# Nanobody mutations against a DUF4219 domain-containing protein

The target is a DUF4219 domain-containing protein from Amygdaloideae, possibly a single domain of it.

Target sequence: MTDTVVPSLIVHKLLNQNNYEVWSSRVKTYLLAKDLWDIVEATTEPPKREDGEVEYKAWRKSNAEALHFIRISCGEDTFSFIRGTSTAKVAWDILAEKLKPAEASQATGTGMCTFALSI

Starting nanobody, numbered sequentially along the chain: EVQLVESGGGLVQAGESLRLSCAASGSIFGGSLWGWYRQPPGKQREGVAAIRNIIDESYAESVKGRFAISKANAKNTVYLQMNSLRPEDTAVYYCKVRQGGEKYWGQGTQVTVSS

In silico complex, binder last:
């Protein structure tokens, strides 16, 4: 009984309108530690079931883990933005679009029109 | 560009074990998806096992409990440990990596299991 080490309770505030930057930093750190951040950052198309059942299932496990953690980290109002999403990447991108502060991150959201045109 | 080289194949008796290796040359991204496939004589190529990172893995039903896929990140190498081999496991085994919208295949290594 006493030999079970219960992981420290992850104490972080659920995502709301005012805490995106701190929330995203903490969630990203967790996903990095679980080797799941690359699923959220994914630049590659997910494998299709028809192309490889074993590959699809391996990806699906990783995606489900990442998506689950993002979902349970959202407050009720913010969860509604991503309720219908099936990929961690889409869920993350929606939350960033909806909740990043008006002073927008220089890395990804700054000047969306300008950034999109430069691509 | 990624090139994959499989090794470790050979002739073994039923019930024995083999360990296949697949080493990649070139740049492998984090989150790349590695797989082992096999083509039995006269049959279509079929999936055997896949792994993303070191913790998310999947197996074909016919090999669950006998085969184990693992990855050595520092070596850009994935392994397939094949235990309790059966004659029906006889095939050419191929390594595959999926990353950056690209799919890379190795040339294959022959595994023959005699009864």
């Amino acid at each position: 009984m006493t030999d079970t080490v219960v992981p420290s309770l992850i104490v972080h505030k659920l995502l709301n309108q005012n805490n995106y930057e701190v929330w995203s930093s903490r969630v990203k750190t967790y996903l990095l530690a679980k080797d799941l951040w690359d699923i959220v950052e994914a630049t590659t198309e997910p494998p299709k079931r028809e192309d490889g059942e074993v590959e699809y299932k391996a990806w699906r496990k990783s995606n489900a883990e990442a998506l689950h953690f993002i979902r349970i980290s959202c407050g009720e109002d913010t969860f509604s933005f991503i309720r219908g999403t099936s990929t961690a990447k889409v869920a993350w991108d929606i939350l960033a679009e909806k909740l990043k502060p008006a002073e927008a991150s220089q890395a990804t959201g700054t000047g969306m029109c300008t950034f999109a045109l430069s691509i | 560009e990624v090139q994959l080289v499989e090794s470790g194949g050979g002739l073994v008796q039923a019930g024995e074990s083999l360990r296949l290796s697949c080493a990649a040359s070139g740049s492998i991204f984090g989150g790349s998806l590695w797989g082992w496939y096999r083509q039995p004589p006269g049959k279509q190529r079929e999936g055997v096992a896949a792994i993303r990172n070191i913790i998310d893995e999947s197996y074909a039903e016919s090999v669950k409990g006998r085969f184990a896929i693992s990855k050595a990140n520092a070596k850009n190498t994935v392994y397939l440990q094949m235990n309790s081999l059966r004659p029906e496991d006889t095939a050419v085994y191929y390594c595959k990596v999926r990353q950056g919208g690209e799919k890379y295949w190795g040339q294959g290594t022959q595994v023959t299991v005699s009864s």

All structures and binding effects here are model predictions, and experiments could show something different.

## Step 1: R52G+S58A

R52G+S58A is predicted to be unfavorable for binding. In the parent, CDR2 residue R52 forms a salt bridge with target D38, hydrogen-bonds to S62 and the D35 backbone, and lies against I39. Binder S58 rests on target V54, K57 and A58. The variant cannot be placed reliably. Lost side-chain contact is a plausible cause, though the two mutations cannot be separated.

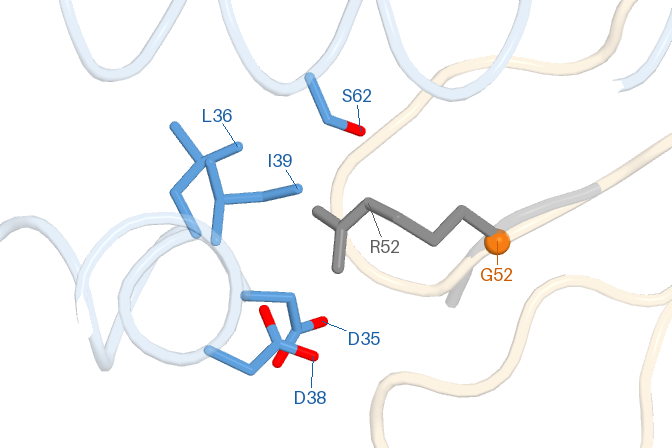
R52G overlaid on the parent's pose, with the old side chain gray, the new one orange, and target D35, D38, I39 and S62 blue. Only one of the repeated predictions is pictured each time, with dashes for its possible hydrogen bonds; the text follows the consensus of the predictions, so the two can differ.

## Step 2: A50S+D56N+E57G

With A50S+D56N+E57G in place, the model suggests poorer binding. In the parent's CDR2, A50 sits against target V54 and E55, D56 contacts K61 and hydrogen-bonds to S62, and the E57 backbone hydrogen-bonds to K61. D56N removes a negative charge near target E65, but the combination yields no dependable pose, and the parent stays.

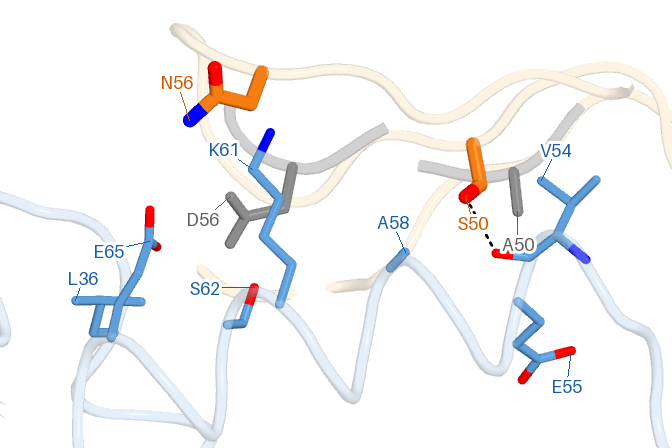
D56N and A50S with target V54, E55, K61, S62 and E65.

## Step 3: G30L+E57R+G100A

The G30L+E57R+G100A binder is predicted to bind more weakly than the parent. Binder G30 in CDR1 and G100 in CDR3 only graze target D38 and T44, respectively. E57R reverses a charge where the backbone bonds to target K61. The variant's placement is uncertain, and these sparse contacts do not identify a cause.

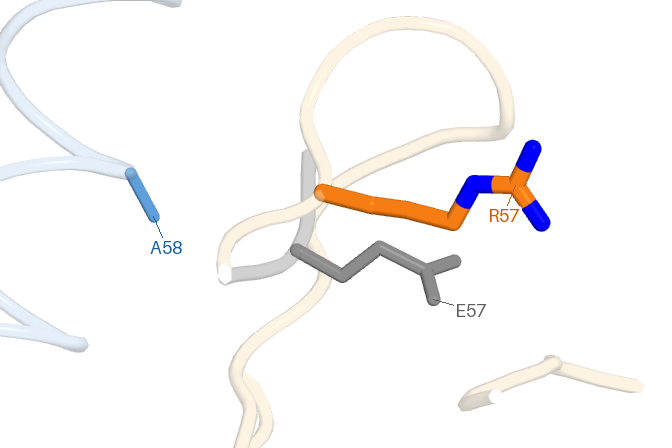
E57R beside target A58.

## Step 4: R52Y

Under R52Y, predicted binding is essentially unaffected. Tyrosine gives up the salt bridge to target D38 and both of arginine's hydrogen bonds, but lies against I39, A58 and S62. Binder N53 picks up a hydrogen bond to target S62. Ring packing and this new bond seem to compensate, so the salt bridge looks replaceable. The parent keeps R52.

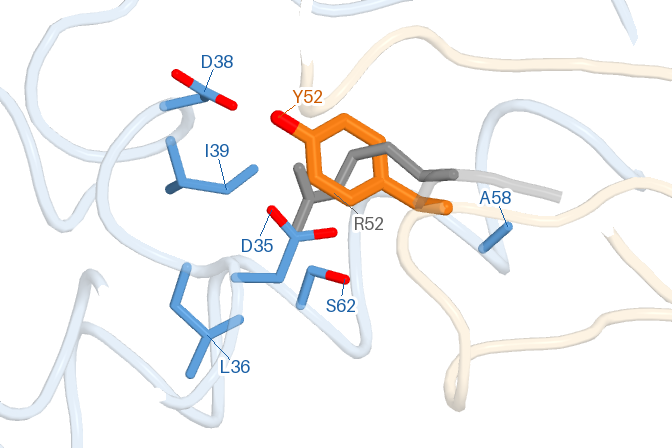
R52Y with target D35, D38, I39, A58 and S62.

## Step 5: A50P+G101P

For A50P+G101P, the computed affinity declines. Binder A50 adjoins target V54 and E55, while G101 in CDR3 has no consistent partner. No reliable complex emerges. Proline restricts the backbone and removes its amide hydrogen, so either mutation might distort the nanobody.

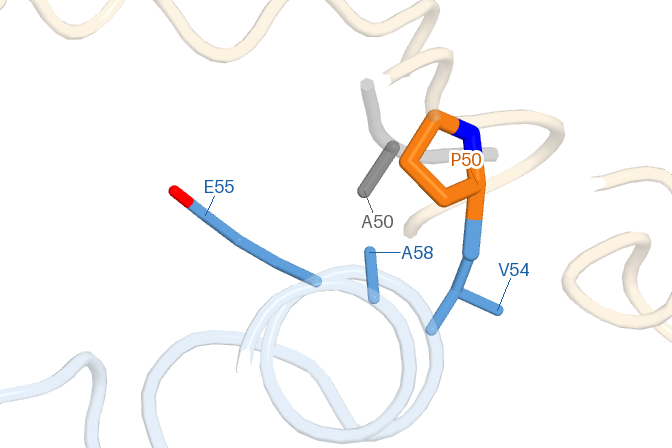
A50P with target V54, E55 and A58.

## Step 6: L33H

For L33H, the predicted result is a loss relative to the parent. The CDR1 leucine nestles against target P47 and E55, and with histidine the model cannot settle on a binding mode. A polar ring may suit the hydrocarbon surface of P47 less well than leucine does.

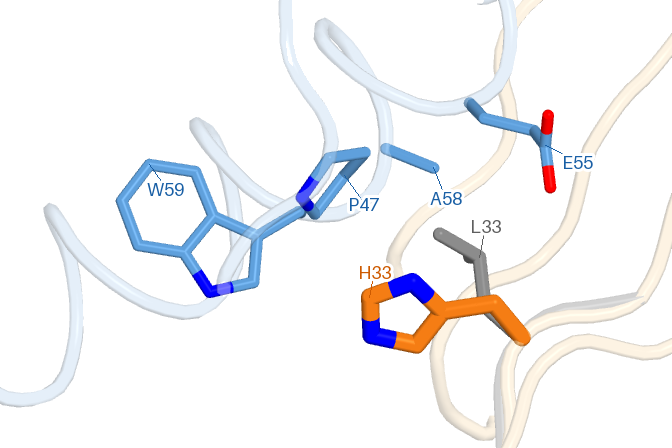
L33H overlaid on the parent's pose, with target P47, E55, A58 and W59.

## Step 7: D56K

D56K is unfavorable for modelled binding. Binder D56 lies against target K61 and hydrogen-bonds to S62, with the like-charged E65 nearby. Lysine might pair with E65, yet no trustworthy pose results. A long, positive side chain may be poorly accommodated beside target K61.

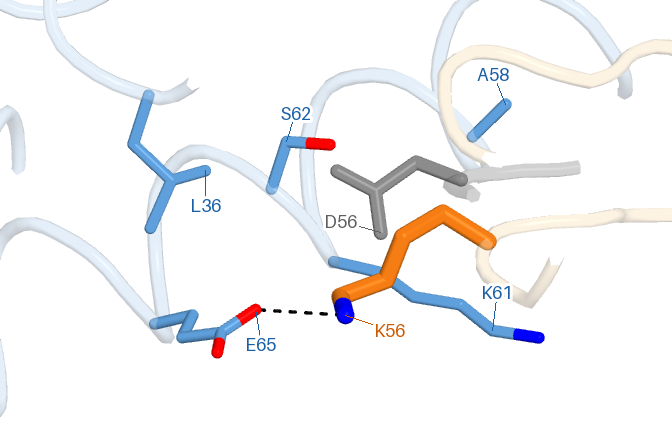
D56K with target K61, S62 and E65.

## Step 8: G31N+A50N+Y59R

With G31N+A50N+Y59R, the binder is expected to bind less well. Binder G31 in CDR1 and Y59 in CDR2 merely brush target D38 and V54, respectively, while A50 fits against V54 and E55. The variant has no clear pose. Crowding at position 50 is one possibility, but it is not tested alone.

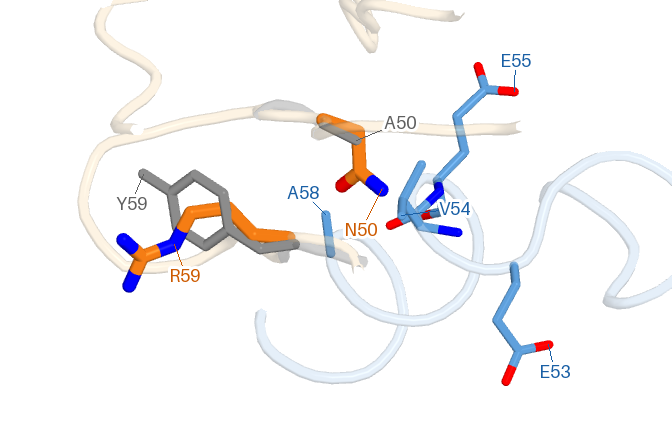
A50N and Y59R overlaid on the parent's pose, with target E53, V54, E55 and A58.

## Step 9: L33I+D56I+Q99E

L33I+D56I+Q99E is predicted to bind about as strongly as the parent. Binder I33 keeps target E55 but loses P47. I56 trades the S62 hydrogen bond for packing along target A58, K61 and S62, removing the charge near E65. In CDR3, E99 loses glutamine's faint contact with target T44.

Binder S58 gains a hydrogen bond to the target V54 backbone, while R98 loses one to P46, and A50 and S58 shed some packing. The changes appear to balance, and none is carried forward.

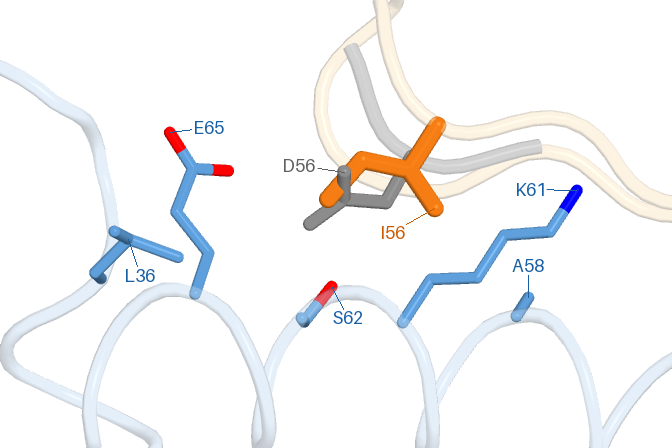
D56I with target A58, K61, S62 and E65.

## Step 10: R98Y+G100D

Under R98Y+G100D, predicted binding is better. In CDR3, Y98 retains arginine's hydrogen bond to the target E45 backbone and its contact with P47. It exchanges the P46 backbone bond for packing against P46 and D51, and hydrogen-bonds to D51. Binder D100 only skims target T43, T44 and E45.

Elsewhere, binder Y37 meets target V54, S58 bonds to the V54 backbone, and K103 settles against D51. An aromatic ring plausibly suits the two prolines, although neither mutation is isolated. This becomes the parent.

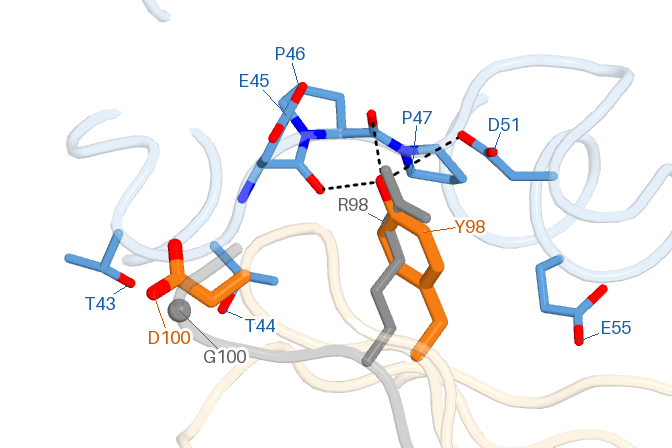
R98Y and G100D with target T44, E45, P46, P47 and D51.

## Step 11: G30R+G31T

For G30R+G31T, the computed affinity holds roughly steady. In CDR1, R30 forms a salt bridge with target D35 where glycine has no regular contact, and T31 sits more fully against D38. Binder Y98 loses its packing with target D51. The added contacts bring no clear benefit, perhaps because they are peripheral, and the parent stands.

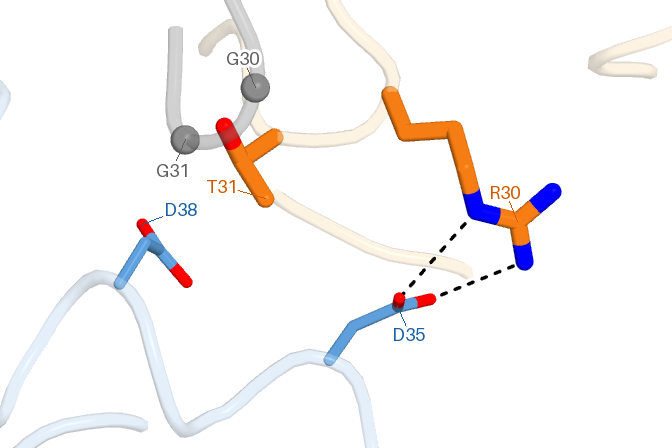
G30R and G31T with target D35 and D38.

## Step 12: E57I

For E57I, the model predicts a large loss relative to the parent. Binder E57 bonds to target K61 through its backbone, which isoleucine could also do, yet the pose becomes unreliable. The contacts do not explain this. Glutamate may support the local conformation or charge balance, consistent with the losses in steps 2 and 3.

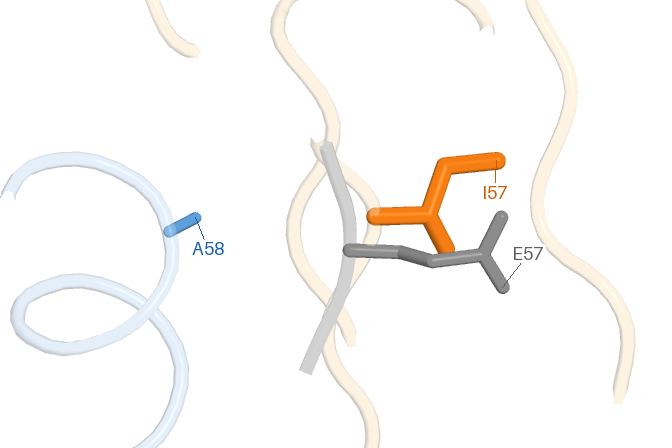
E57I beside target A58.

## Step 13: R52L+D56W

R52L+D56W is predicted to be strongly unfavorable for binding. Leucine cannot reproduce binder R52's bonds to target D35, D38 and S62, and tryptophan adds considerable bulk beside target K61 and S62. No convincing complex forms. Since steps 4 and 9 tolerate losing the charge at each position, poor shape fit may matter more.

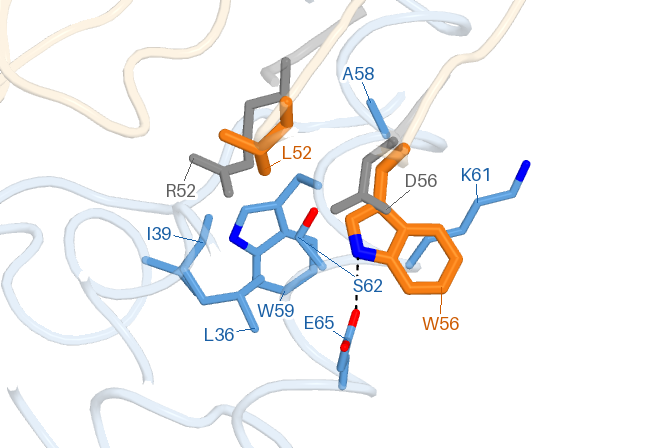
R52L and D56W with target I39, K61, S62 and E65.

## Step 14: A50V+D56N

With A50V+D56N in place, the model suggests much poorer binding. Valine enlarges binder residue 50 against target V54 and E55, while asparagine neutralizes residue 56 near E65. The binding mode is unresolved. Every replacement of A50 so far accompanies a loss, suggesting limited room, but each comes with other mutations.

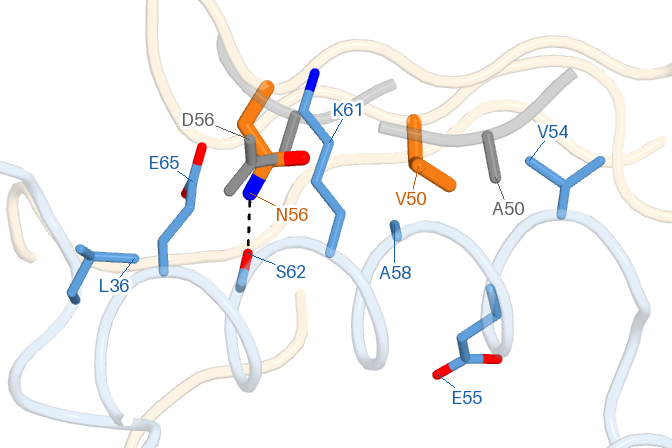
A50V and D56N with target V54, E55, K61, S62 and E65.

## Step 15: N53T+D56A+K103H

N53T+D56A+K103H is predicted to bind more strongly than the parent. In CDR2, N53 lightly contacts target K34, D35, L36 and S62, whereas T53 grazes only S62. Binder A56 gives up the S62 hydrogen bond and just brushes target A58, K61 and S62. In CDR3, H103 loses lysine's salt bridge with target D51, and Y98 loses its packing there too.

Removing repulsion with target E65 may help, but other neutral replacements of D56 accompany no gain, so the contacts leave this result largely unexplained. All three mutations carry forward.

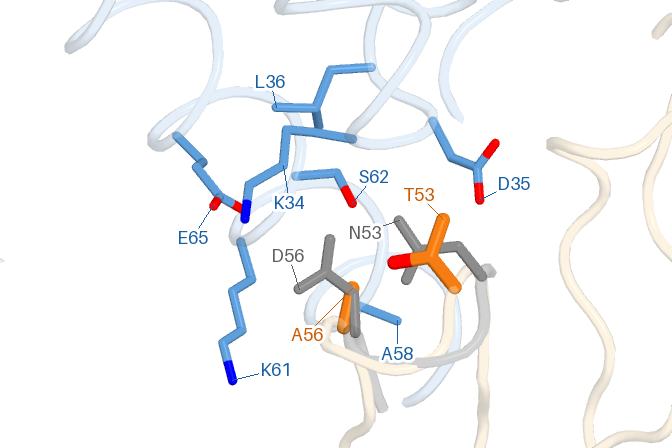
N53T and D56A with target K34, D35, K61, S62 and E65.

## Step 16: R52M+Y98V

Under R52M+Y98V, predicted binding is far worse. Methionine lacks the groups binder R52 uses to bond with target D35, D38 and S62. Valine lacks Y98's ring and reach toward target P47 and the E45 backbone. The model finds no secure placement, possibly because two separate contact patches are disturbed at once.

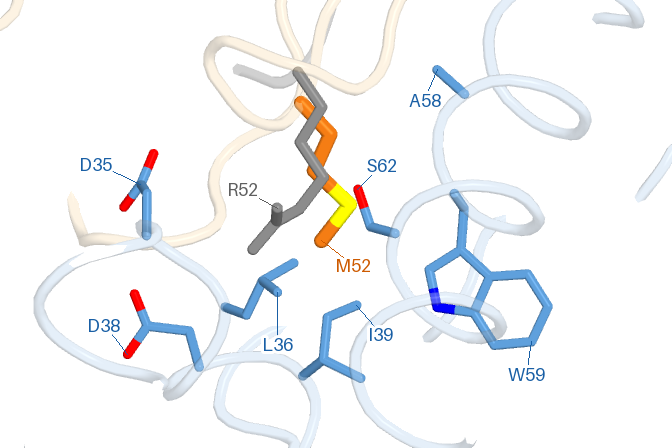
R52M with target D35, D38, I39 and S62.

## Step 17: L33F+R52H

For L33F+R52H, the computed affinity declines sharply. Binder F33 keeps leucine's contacts with target P47, E55 and A58 and adds W59. H52 still meets target I39 and hydrogen-bonds to S62, but loses the bonds to D35 and D38. The binder G31 backbone gains a bond to target D38, and Y98 regains packing with D51.

These contacts do not readily explain so large a drop, especially as R52Y tolerates losing the same bonds. The parent is retained.

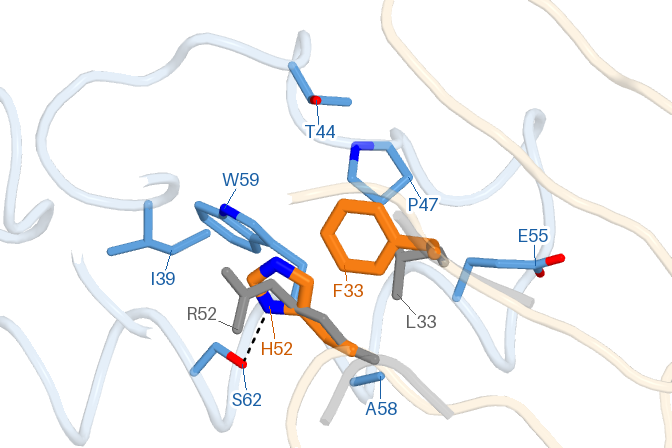
L33F and R52H with target I39, P47, E55, W59 and S62.

## Step 18: I55T

For I55T, the predicted result is a large gain over the parent. In CDR2, isoleucine rests against target E65, whereas threonine hydrogen-bonds to it. Threonine keeps the branched shape and offers the carboxylate a hydroxyl partner, which likely accounts for the gain. The mutation is kept.

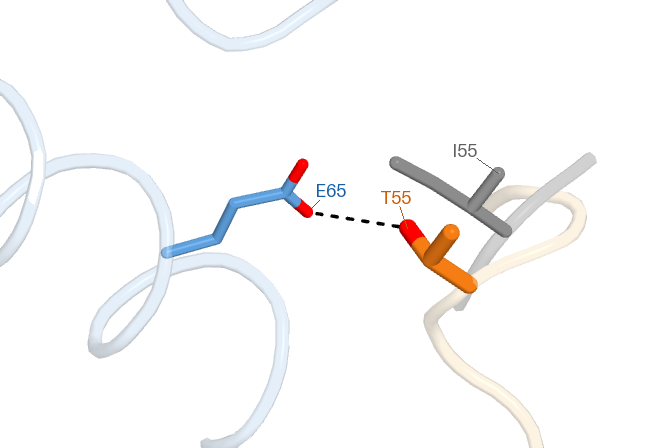
I55T with target E65.

## Final design

The best design is the step 18 variant, N53T+I55T+D56A+R98Y+G100D+K103H. Its interface is modelled with confidence, and it is predicted to bind far better than the starting nanobody.

Final sequence: EVQLVESGGGLVQAGESLRLSCAASGSIFGGSLWGWYRQPPGKQREGVAAIRTITAESYAESVKGRFAISKANAKNTVYLQMNSLRPEDTAVYYCKVYQDGEHYWGQGTQVTVSS

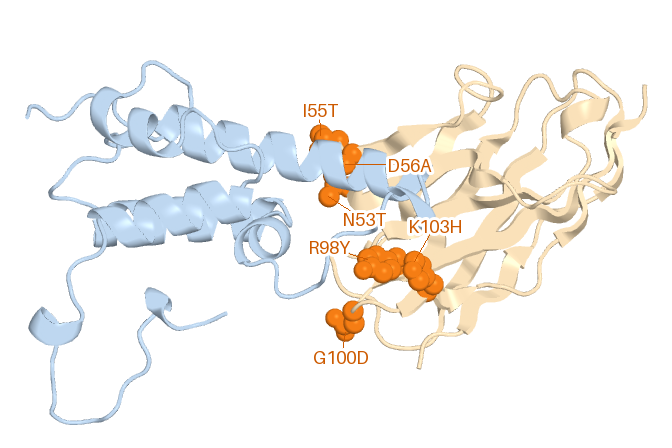
The final complex, with the target pale blue, the binder pale orange and the mutated side chains as orange spheres.

## What the target wants from a binder

Along the target's helical surface from V54 to E65, the predictions favor leucine at binder position 33, against P47, E55, A58 and W59, and probably a small alanine at 50, against V54 and E55. Target E55 also takes a hydrogen bond from framework Y37 and a salt bridge from CDR3 K96, neither tested by mutation. Binder S58 bonds to the target V54 backbone, and the binder E57 backbone bonds to K61. The clearest single preference is threonine at binder position 55, hydrogen-bonding to target E65.

Near target D35, D38, I39 and S62, binder position 52 suits arginine, with tyrosine about equal in the starting background. The target's T44–P47 loop is served by binder Y98, which meets P47 and bonds to the E45 backbone, and by D100, which hydrogen-bonds to T44 in the final model. Alanine at binder position 56 is favored as part of a combination.

The predictions argue against histidine at binder position 33, lysine at 56 and isoleucine at 57, and less directly against replacing A50 or putting glycine, leucine, methionine or histidine at 52. An extra salt bridge is no assurance of better predicted binding: one arrives without benefit in step 11, and another is lost during a gain in step 15.